# Shaping a minibinder for a bacterial NlpC/P60 protein

The surface our binder covers belongs to a bacterial NlpC/P60 domain-containing protein. It takes in the start of the target's chain, parts of two helices, and the strands and loops beside them. Every structure and outcome we discuss comes from computer prediction, with nothing measured at the bench.

Here is the target: MHWTGRWLLRRFPDDFDCADFVRCVLEEQFGQAIELPSARAAGVRGRDAQIAAGAGALADPVAAPREGDGVLMRAIGRQRSVGHHLGVWCEISGGPHVLHLLGVVRTPCLNSLADVGRIGLETTGVYRWR

And here is the starting binder, 92 residues long: MDESLLFIFVLINNLKNAYDGDKEDLKKMLEVIIELILDYLKFKNDKALYMFVKSKLLEILESFKKSGDPEELFKRLDQFYQEVEKFKKENQ

Predicted starting complex, target first:
């Protein structure tokens, strides 16, 4: 079983956001302690600013992604939101995937990067944690 | 996308990605998936959708218990998703 399997059927609390989930995955799966604050602690605007400006402080953009890299996404459809969403790059049979937690779904999502549009997201970048 | 459809889609997709060839594990995961979907729909208090989904998922579970065929299970789950999508459109 790919390591993502142990995540896919877990349930998470309603107040657990995408950043909390990524931090958990990085700590438990990769042994990386990243100071990625929750959206509630920083607010939506604060988290967006931290991700955008803090990509230089927490991670560097990469052209060749690898397992565990951060995947930055945004919602499709400007009328709903332009907020950022974050996941973890996964190398699975059939191509690259992203493991992430959507706010309305209490169980992790595993989507091919070719197919994230089906759940209303588009990829905007991939980042390597420092 | 509608929240209930998104939730169901995510869990079906997770089951497919978590399956690694162990059919007994797949059956156990399917039982977990069904519980998660039904708990979610009960929480959303959508009684008509809950009853429709419960009926279909229990049929799928019983069919898989008899056949043990993962490919047929995934095909039936994909068809189930489309039926839920249609049900929601027709009952809005």
């Amino acid at each position: 079983m790919h390591w993502t399997g142990r995540w896919l059927l877990r349930r998470f609390p309603d107040d657990f956001d995408c950043a909390d989930f990524v931090r958990c995955v990085l700590e438990e799966q990769f042994g990386q302690a990243i100071e990625l604050p929750s959206a509630r602690a920083a607010g939506v605007r604060g988290r967006d600013a931290q991700i955008a400006a803090g990509a230089g402080a927490l991670a560097d953009p990469v052209a060749a992604p690898r397992e565990g890299d951060g995947v930055l996404m945004r919602a499709i459809g400007r009328q709903r939101s332009v907020g950022h969403h974050l996941g973890v790059w996964c190398e699975i049979s059939g191509g690259p995937h992203v493991l992430h937690l959507l706010g309305v779904v209490r169980t992790p999502c595993l989507n091919s990067l070719a197919d994230v549009g089906r759940i209303g997201l588009e990829t905007t970048g991939v980042y390597r944690w420092r | 996308m509608d929240e209930s459809l998104l939730f169901i889609f995510v869990l079906i997709n997770n089951l497919k990605n978590a399956y690694d060839g162990d059919k007994e594990d797949l059956k156990k995961m399917l039982e977990v998936i069904i519980e998660l979907i039904l708990d979610y729909l009960k929480f959303k208090n959508d009684k008509a959708l809950y009853m429709f989904v419960k009926s279909k998922l229990l049929e799928i579970l019983e069919s898989f218990k008899k056949s043990g065929d993962p490919e047929e299970l995934f095909k039936r789950l994909d068809q189930f998703y489309q039926e839920v999508e249609k049900f929601k459109k027709e009952n809005q």

Each variant makes substitutions in the best binder so far, the incumbent, and is compared with it.

## 1. Val32 and Phe43

We begin in the binder's second helix with Val32 to Gln and Phe43 to Lys, and predicted affinity increases. The starting design cannot be placed reliably on the target, so we have no old contacts to compare. Now Gln32 rests against target Leu9, while Lys43 finds no lasting partner. Either substitution could be responsible, and both are carried forward.

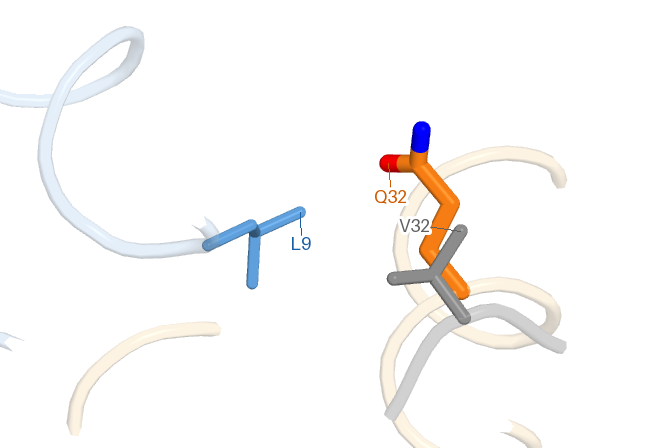
Val32 to Gln beside target Leu9, with the old side chain gray, the new one orange and target residues blue. Here and below, any dashes link polar atoms that lie close in one sampled model; only those that persist from model to model count as bonds in the text.

## 2. Asp20 and Asp25

Asp20 to Val in a loop, with Asp25 to Val in the second helix, leaves predicted affinity essentially unchanged. Position 20 still lies against target Met1, and position 25 still grazes it. New contacts with target Leu102 and Asp115 bring no evident benefit, so the aspartates stay.

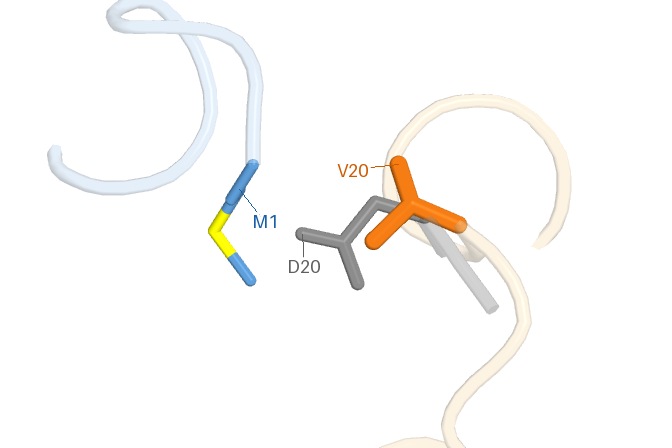
Asp20 to Val beside target Met1.

## 3. Phe9

With Phe9 to Gln, in the first helix, predicted affinity holds about level. The ring lies on target Arg118 and Ile119, which glutamine only brushes. That packing apparently contributes little, and the incumbent stands.

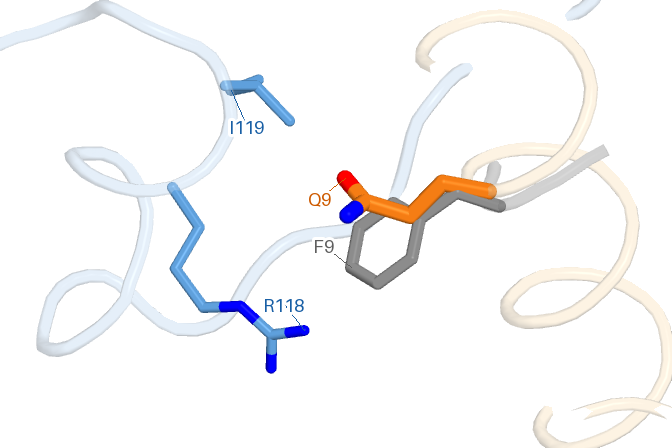
Phe9 to Gln near target Arg118 and Ile119.

## 4. Phe7

Phe7 to Tyr, also in the first helix, makes little difference to predicted affinity. Either ring sits on target Val105, so the added hydroxyl seems tolerated. Elsewhere, binder Leu6 reaches target Leu102 and binder Leu36 leaves target Arg11. We keep phenylalanine.

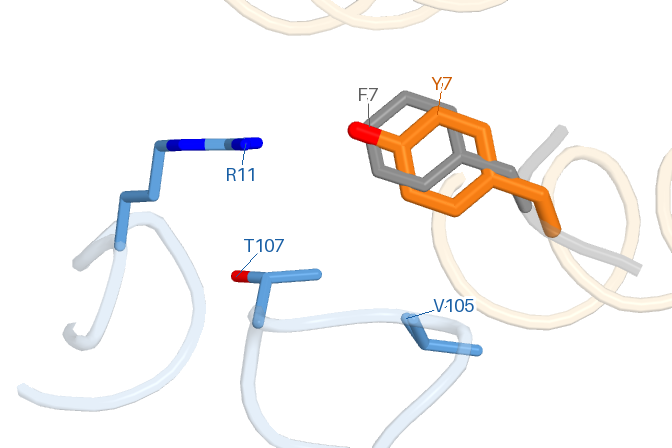
Phe7 to Tyr among target Arg11, Val105 and Thr107.

## 5. Phe9

Now Phe9 to Trp, and predicted affinity increases sharply. Tryptophan meets the same target residues, Arg118 and Ile119, and its broader ring may cover their nonpolar parts better.

Farther along, binder Asn17 settles against target His97, and binder Ala18 and Asp20 form hydrogen bonds to the backbone of target His2. Perhaps the larger ring helps seat the whole helix. This variant becomes the incumbent.

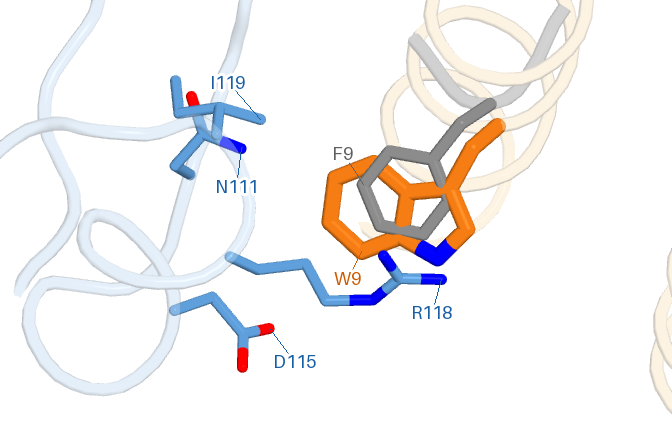
Phe9 to Trp among target Asn111, Asp115, Arg118 and Ile119.

## 6. Ala18 and Asp22

Ala18 to Leu in the first helix, plus Asp22 to Glu in the loop, produces a large decrease in predicted affinity. Leucine touches target Gly5, Leu8 and Leu9, but the hydrogen bonds to target His2 disappear, and Glu22 loses a faint contact with target Met1. Added bulk may displace the target's backbone, though we cannot separate the substitutions. Neither is kept.

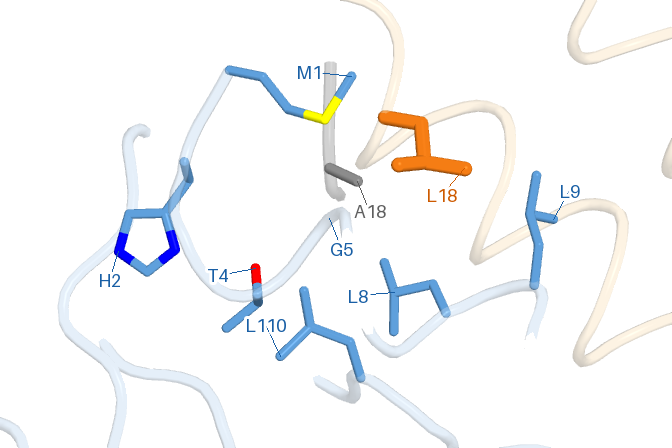
Ala18 to Leu near target Met1, His2, Gly5, Leu8 and Leu9.

## 7. Phe7 and Gln32

Predicted affinity decreases when Phe7 to Tyr accompanies Gln32 to His. Position 7 keeps target Val105 and Thr107, and position 32 keeps target Leu9, but binder Met29 slips off target Leu8. Tyrosine alone was neutral on an earlier incumbent, which casts suspicion on histidine without proving anything. We drop both.

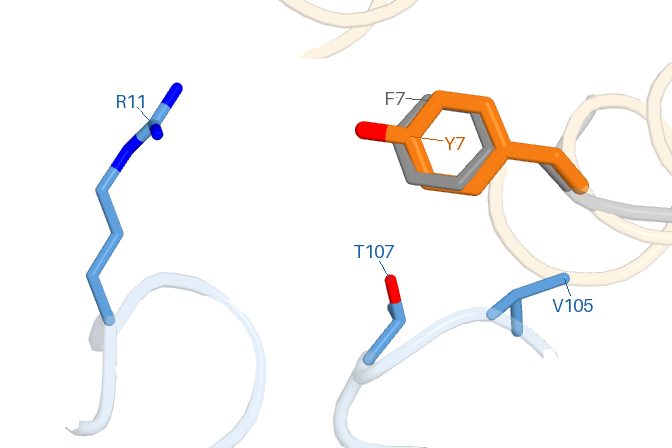
Phe7 to Tyr beside target Arg11, Val105 and Thr107.

## 8. Asn17 and Asp25

We pair Asn17 to Met, in the first helix, with Asp25 to Ser, and predicted affinity decreases. Methionine still touches target Leu110, but lacks the amide that hydrogen-bonds to its backbone, and it loses target His97. Serine gives up aspartate's hydrogen bond to the backbone of target Met1. Either loss could matter, and the incumbent remains.

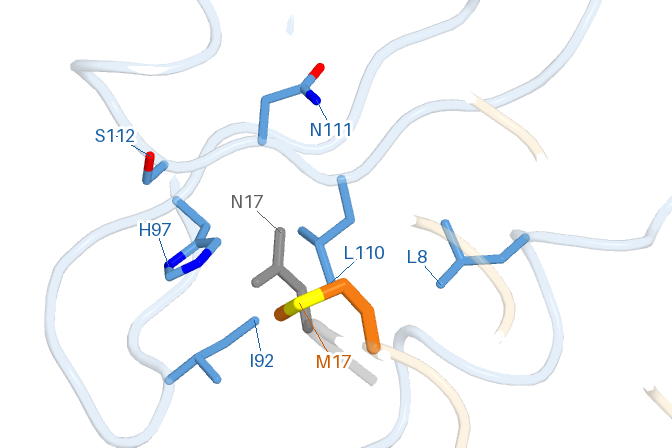
Asn17 to Met near target His97, Leu110 and Asn111.

## 9. Val10 and Ile33

Val10 to Ser and Ile33 to Val, one in each helix, bring a steep decrease in predicted affinity. Val10 nestles against target Cys109, whereas serine only skims it and Val105. Position 33 grazes target Leu9 either way. Lost nonpolar packing at position 10 is a plausible cause, though not isolated here. The pair is discarded.

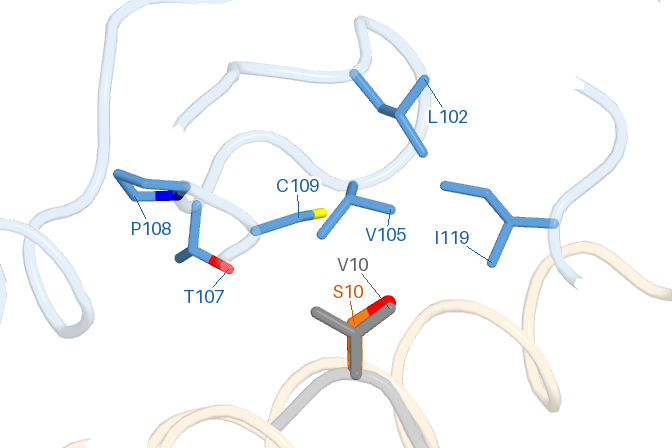
Val10 to Ser near target Val105, Thr107 and Cys109.

## 10. Phe7

For Phe7 to Asp, predicted affinity decreases greatly. Aspartate reaches target Val105 but no longer Thr107, and binder Lys43 ends up near the like charge of target Arg106. Given that tyrosine alone was tolerated, this patch probably prefers a broad ring to a small charged group. Phe7 stays.

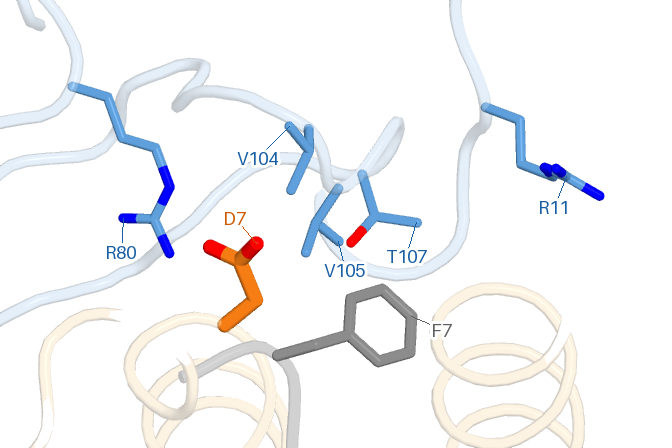
Phe7 to Asp near target Val104, Val105 and Thr107.

## 11. Asp22

Asp22 to Lys decreases predicted affinity. Aspartate only brushes target Met1 and lysine has no consistent contact, which hardly explains the result. The hydrogen bonds to target His2 also vanish, so Asp22, which we retain, may help shape the binder's loop.

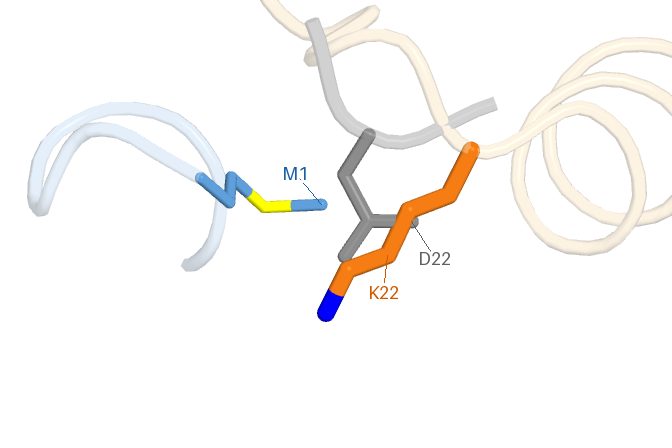
Asp22 to Lys near target Met1.

## 12. Ala18

After Ala18 to Asp, we see a large decrease in predicted affinity. Aspartate presses on target Leu8, a poor partner for a charge, and the backbone hydrogen bond to target His2 is gone. Binder Asp20 and Asp25 lose their hydrogen bonds to the target too. Leucine and aspartate are both larger than alanine, suggesting that space is tight. We keep alanine.

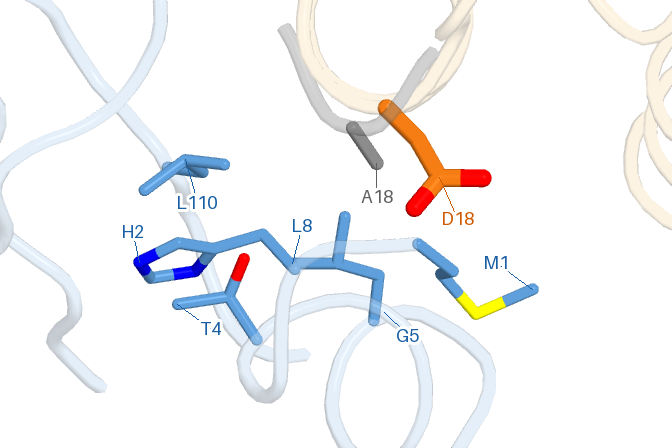
Ala18 to Asp near target Met1, His2 and Leu8.

## 13. Val10

Predicted affinity decreases sharply with Val10 to Asp. The new side chain touches target Val105 as well as Cys109, but burying a carboxylate among nonpolar groups is probably costly. The binder again loses its hold on target His2 and His97, and the incumbent is unchanged.

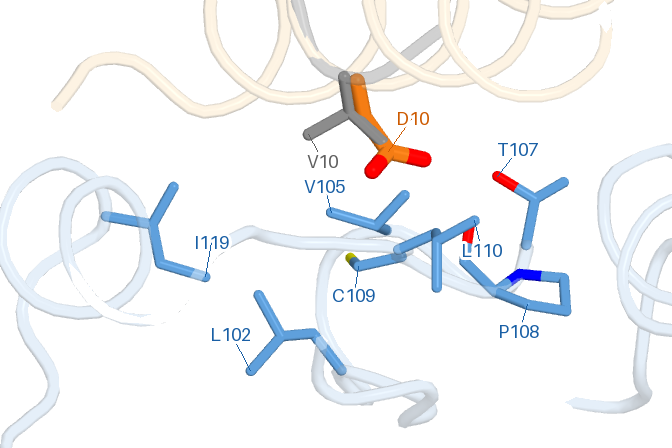
Val10 to Asp among target Val105, Thr107 and Cys109.

## 14. Val10

Next comes Val10 to Ile, and predicted affinity increases. Isoleucine keeps target Cys109 and extends to Thr107. It has valine's branching plus an extra carbon, which may fill the space more snugly. This is our new incumbent.

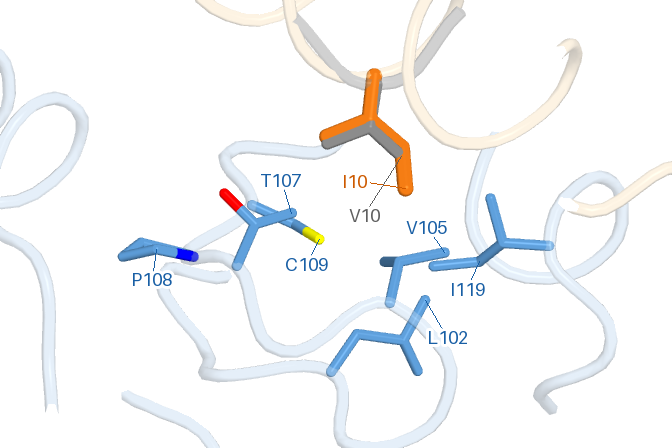
Val10 to Ile among target Val105, Thr107 and Cys109.

## 15. Glu3 and Asp25

Glu3 to Ala, early in the first helix, together with Asp25 to Glu, leaves predicted affinity much as it is. Position 3 is marginal before and after, skimming target Val105. Glu25 still touches target Met1 without the hydrogen bond, so that bond seems dispensable here. Neither substitution is adopted.

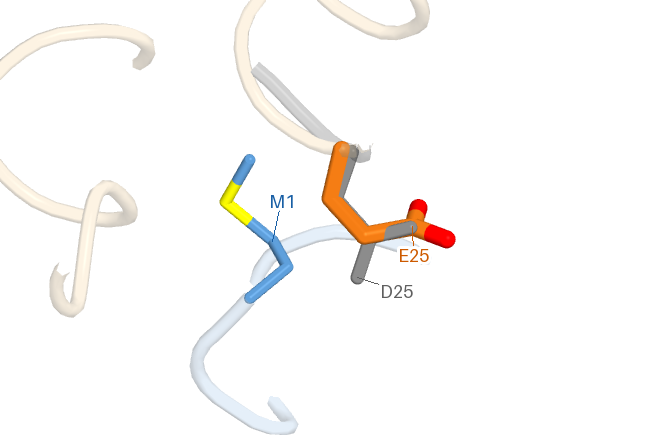
Asp25 to Glu beside target Met1.

## 16. Leu15

Leu15 to Ile, in the first helix, gives a decrease in predicted affinity. A faint contact with target Met1 disappears, and binder Met29 leaves target Leu8. The effect may be indirect, with the different branching disturbing the binder's own packing. Leucine stays.

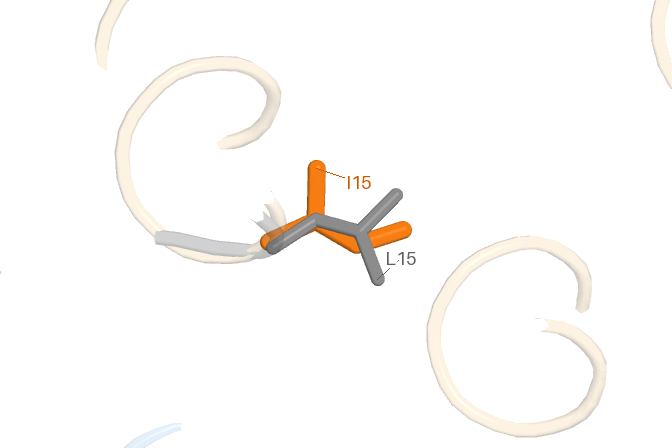
Leu15 to Ile, with no target residue close enough to draw.

## 17. Asn13 and Met29

With Asn13 to Gln in the first helix and Met29 to Phe in the second, predicted affinity increases. Gln13 gives up asparagine's hydrogen bond to the backbone of target Leu110, only grazing that region. Phe29 keeps methionine's target partners, Met1, Leu8 and Leu9, and adds Gly5. A flat ring plausibly suits the surface that glycine leaves open, but the gain belongs to the pair, and both go forward.

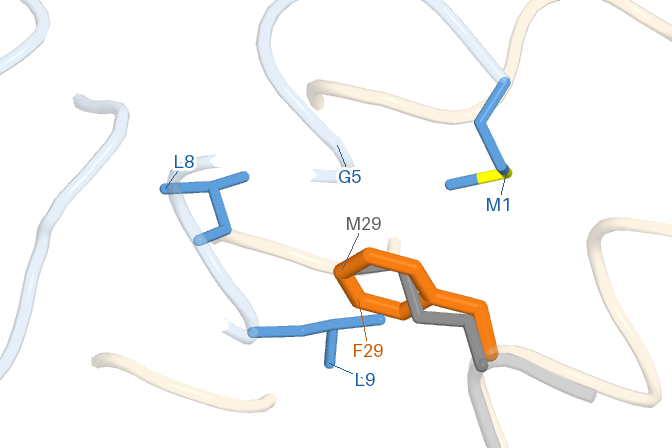
Met29 to Phe among target Met1, Gly5, Leu8 and Leu9.

## 18. Ile10 and Phe29

Combining Ile10 to Leu with Phe29 to Arg, we get a large decrease in predicted affinity. Leu10 adds target Val105 and Ile119 to Cys109, while neighboring binder residues lose contacts. Arg29 hydrogen-bonds to the backbone of target Gly5 and keeps Leu9, but abandons Met1 and Leu8. A charge on this greasy patch, a poorly fitting leucine, or both could be responsible. We keep neither.

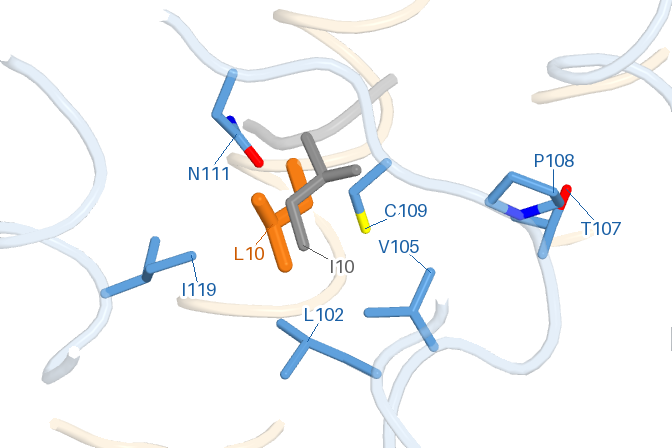
Ile10 to Leu among target Val105, Cys109 and Ile119.

## What this target wants

The best design overall is variant 17: MDESLLFIWILIQNLKNAYDGDKEDLKKFLEQIIELILDYLKKKNDKALYMFVKSKLLEILESFKKSGDPEELFKRLDQFYQEVEKFKKENQ

It carries Phe9 to Trp, Val10 to Ile, Asn13 to Gln, Met29 to Phe, Val32 to Gln and Phe43 to Lys. Its predicted affinity is far above the start's, and its interface is confidently modelled.

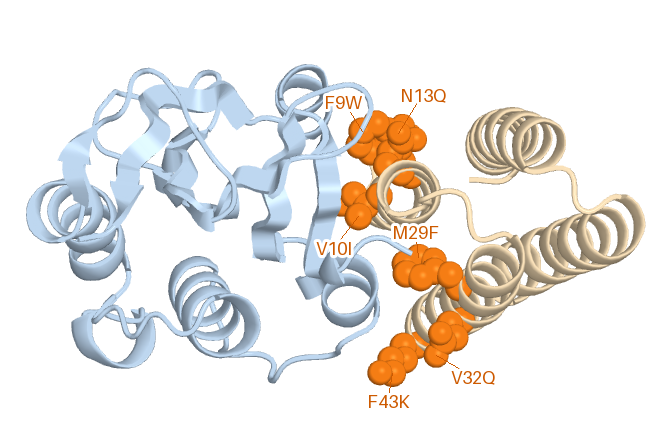
The final complex, with the target pale blue, the binder pale orange and side chains that differ from the start as orange spheres.

Along the binder's first helix, the predictions favor an aromatic ring at position 7 over target Val105 and Thr107, tryptophan at 9 against target Arg118 and Ile119, and isoleucine at 10 on target Cys109. In the second helix, they favor phenylalanine at 29 and glutamine at 32 around target Leu9, although neither was tested alone.

The favored design also hydrogen-bonds to the target's backbone: Asn14 and Asn17 to the strand around Leu110, and Ala18, Asp20 and Asp25 to the start of the chain.

The predictions argue against aspartate at binder positions 7, 10 and 18, against enlarging Ala18, and more tentatively against arginine at 29. They also favor leaving Leu15 and Asp22 alone, even though both sit at the fringe of the interface.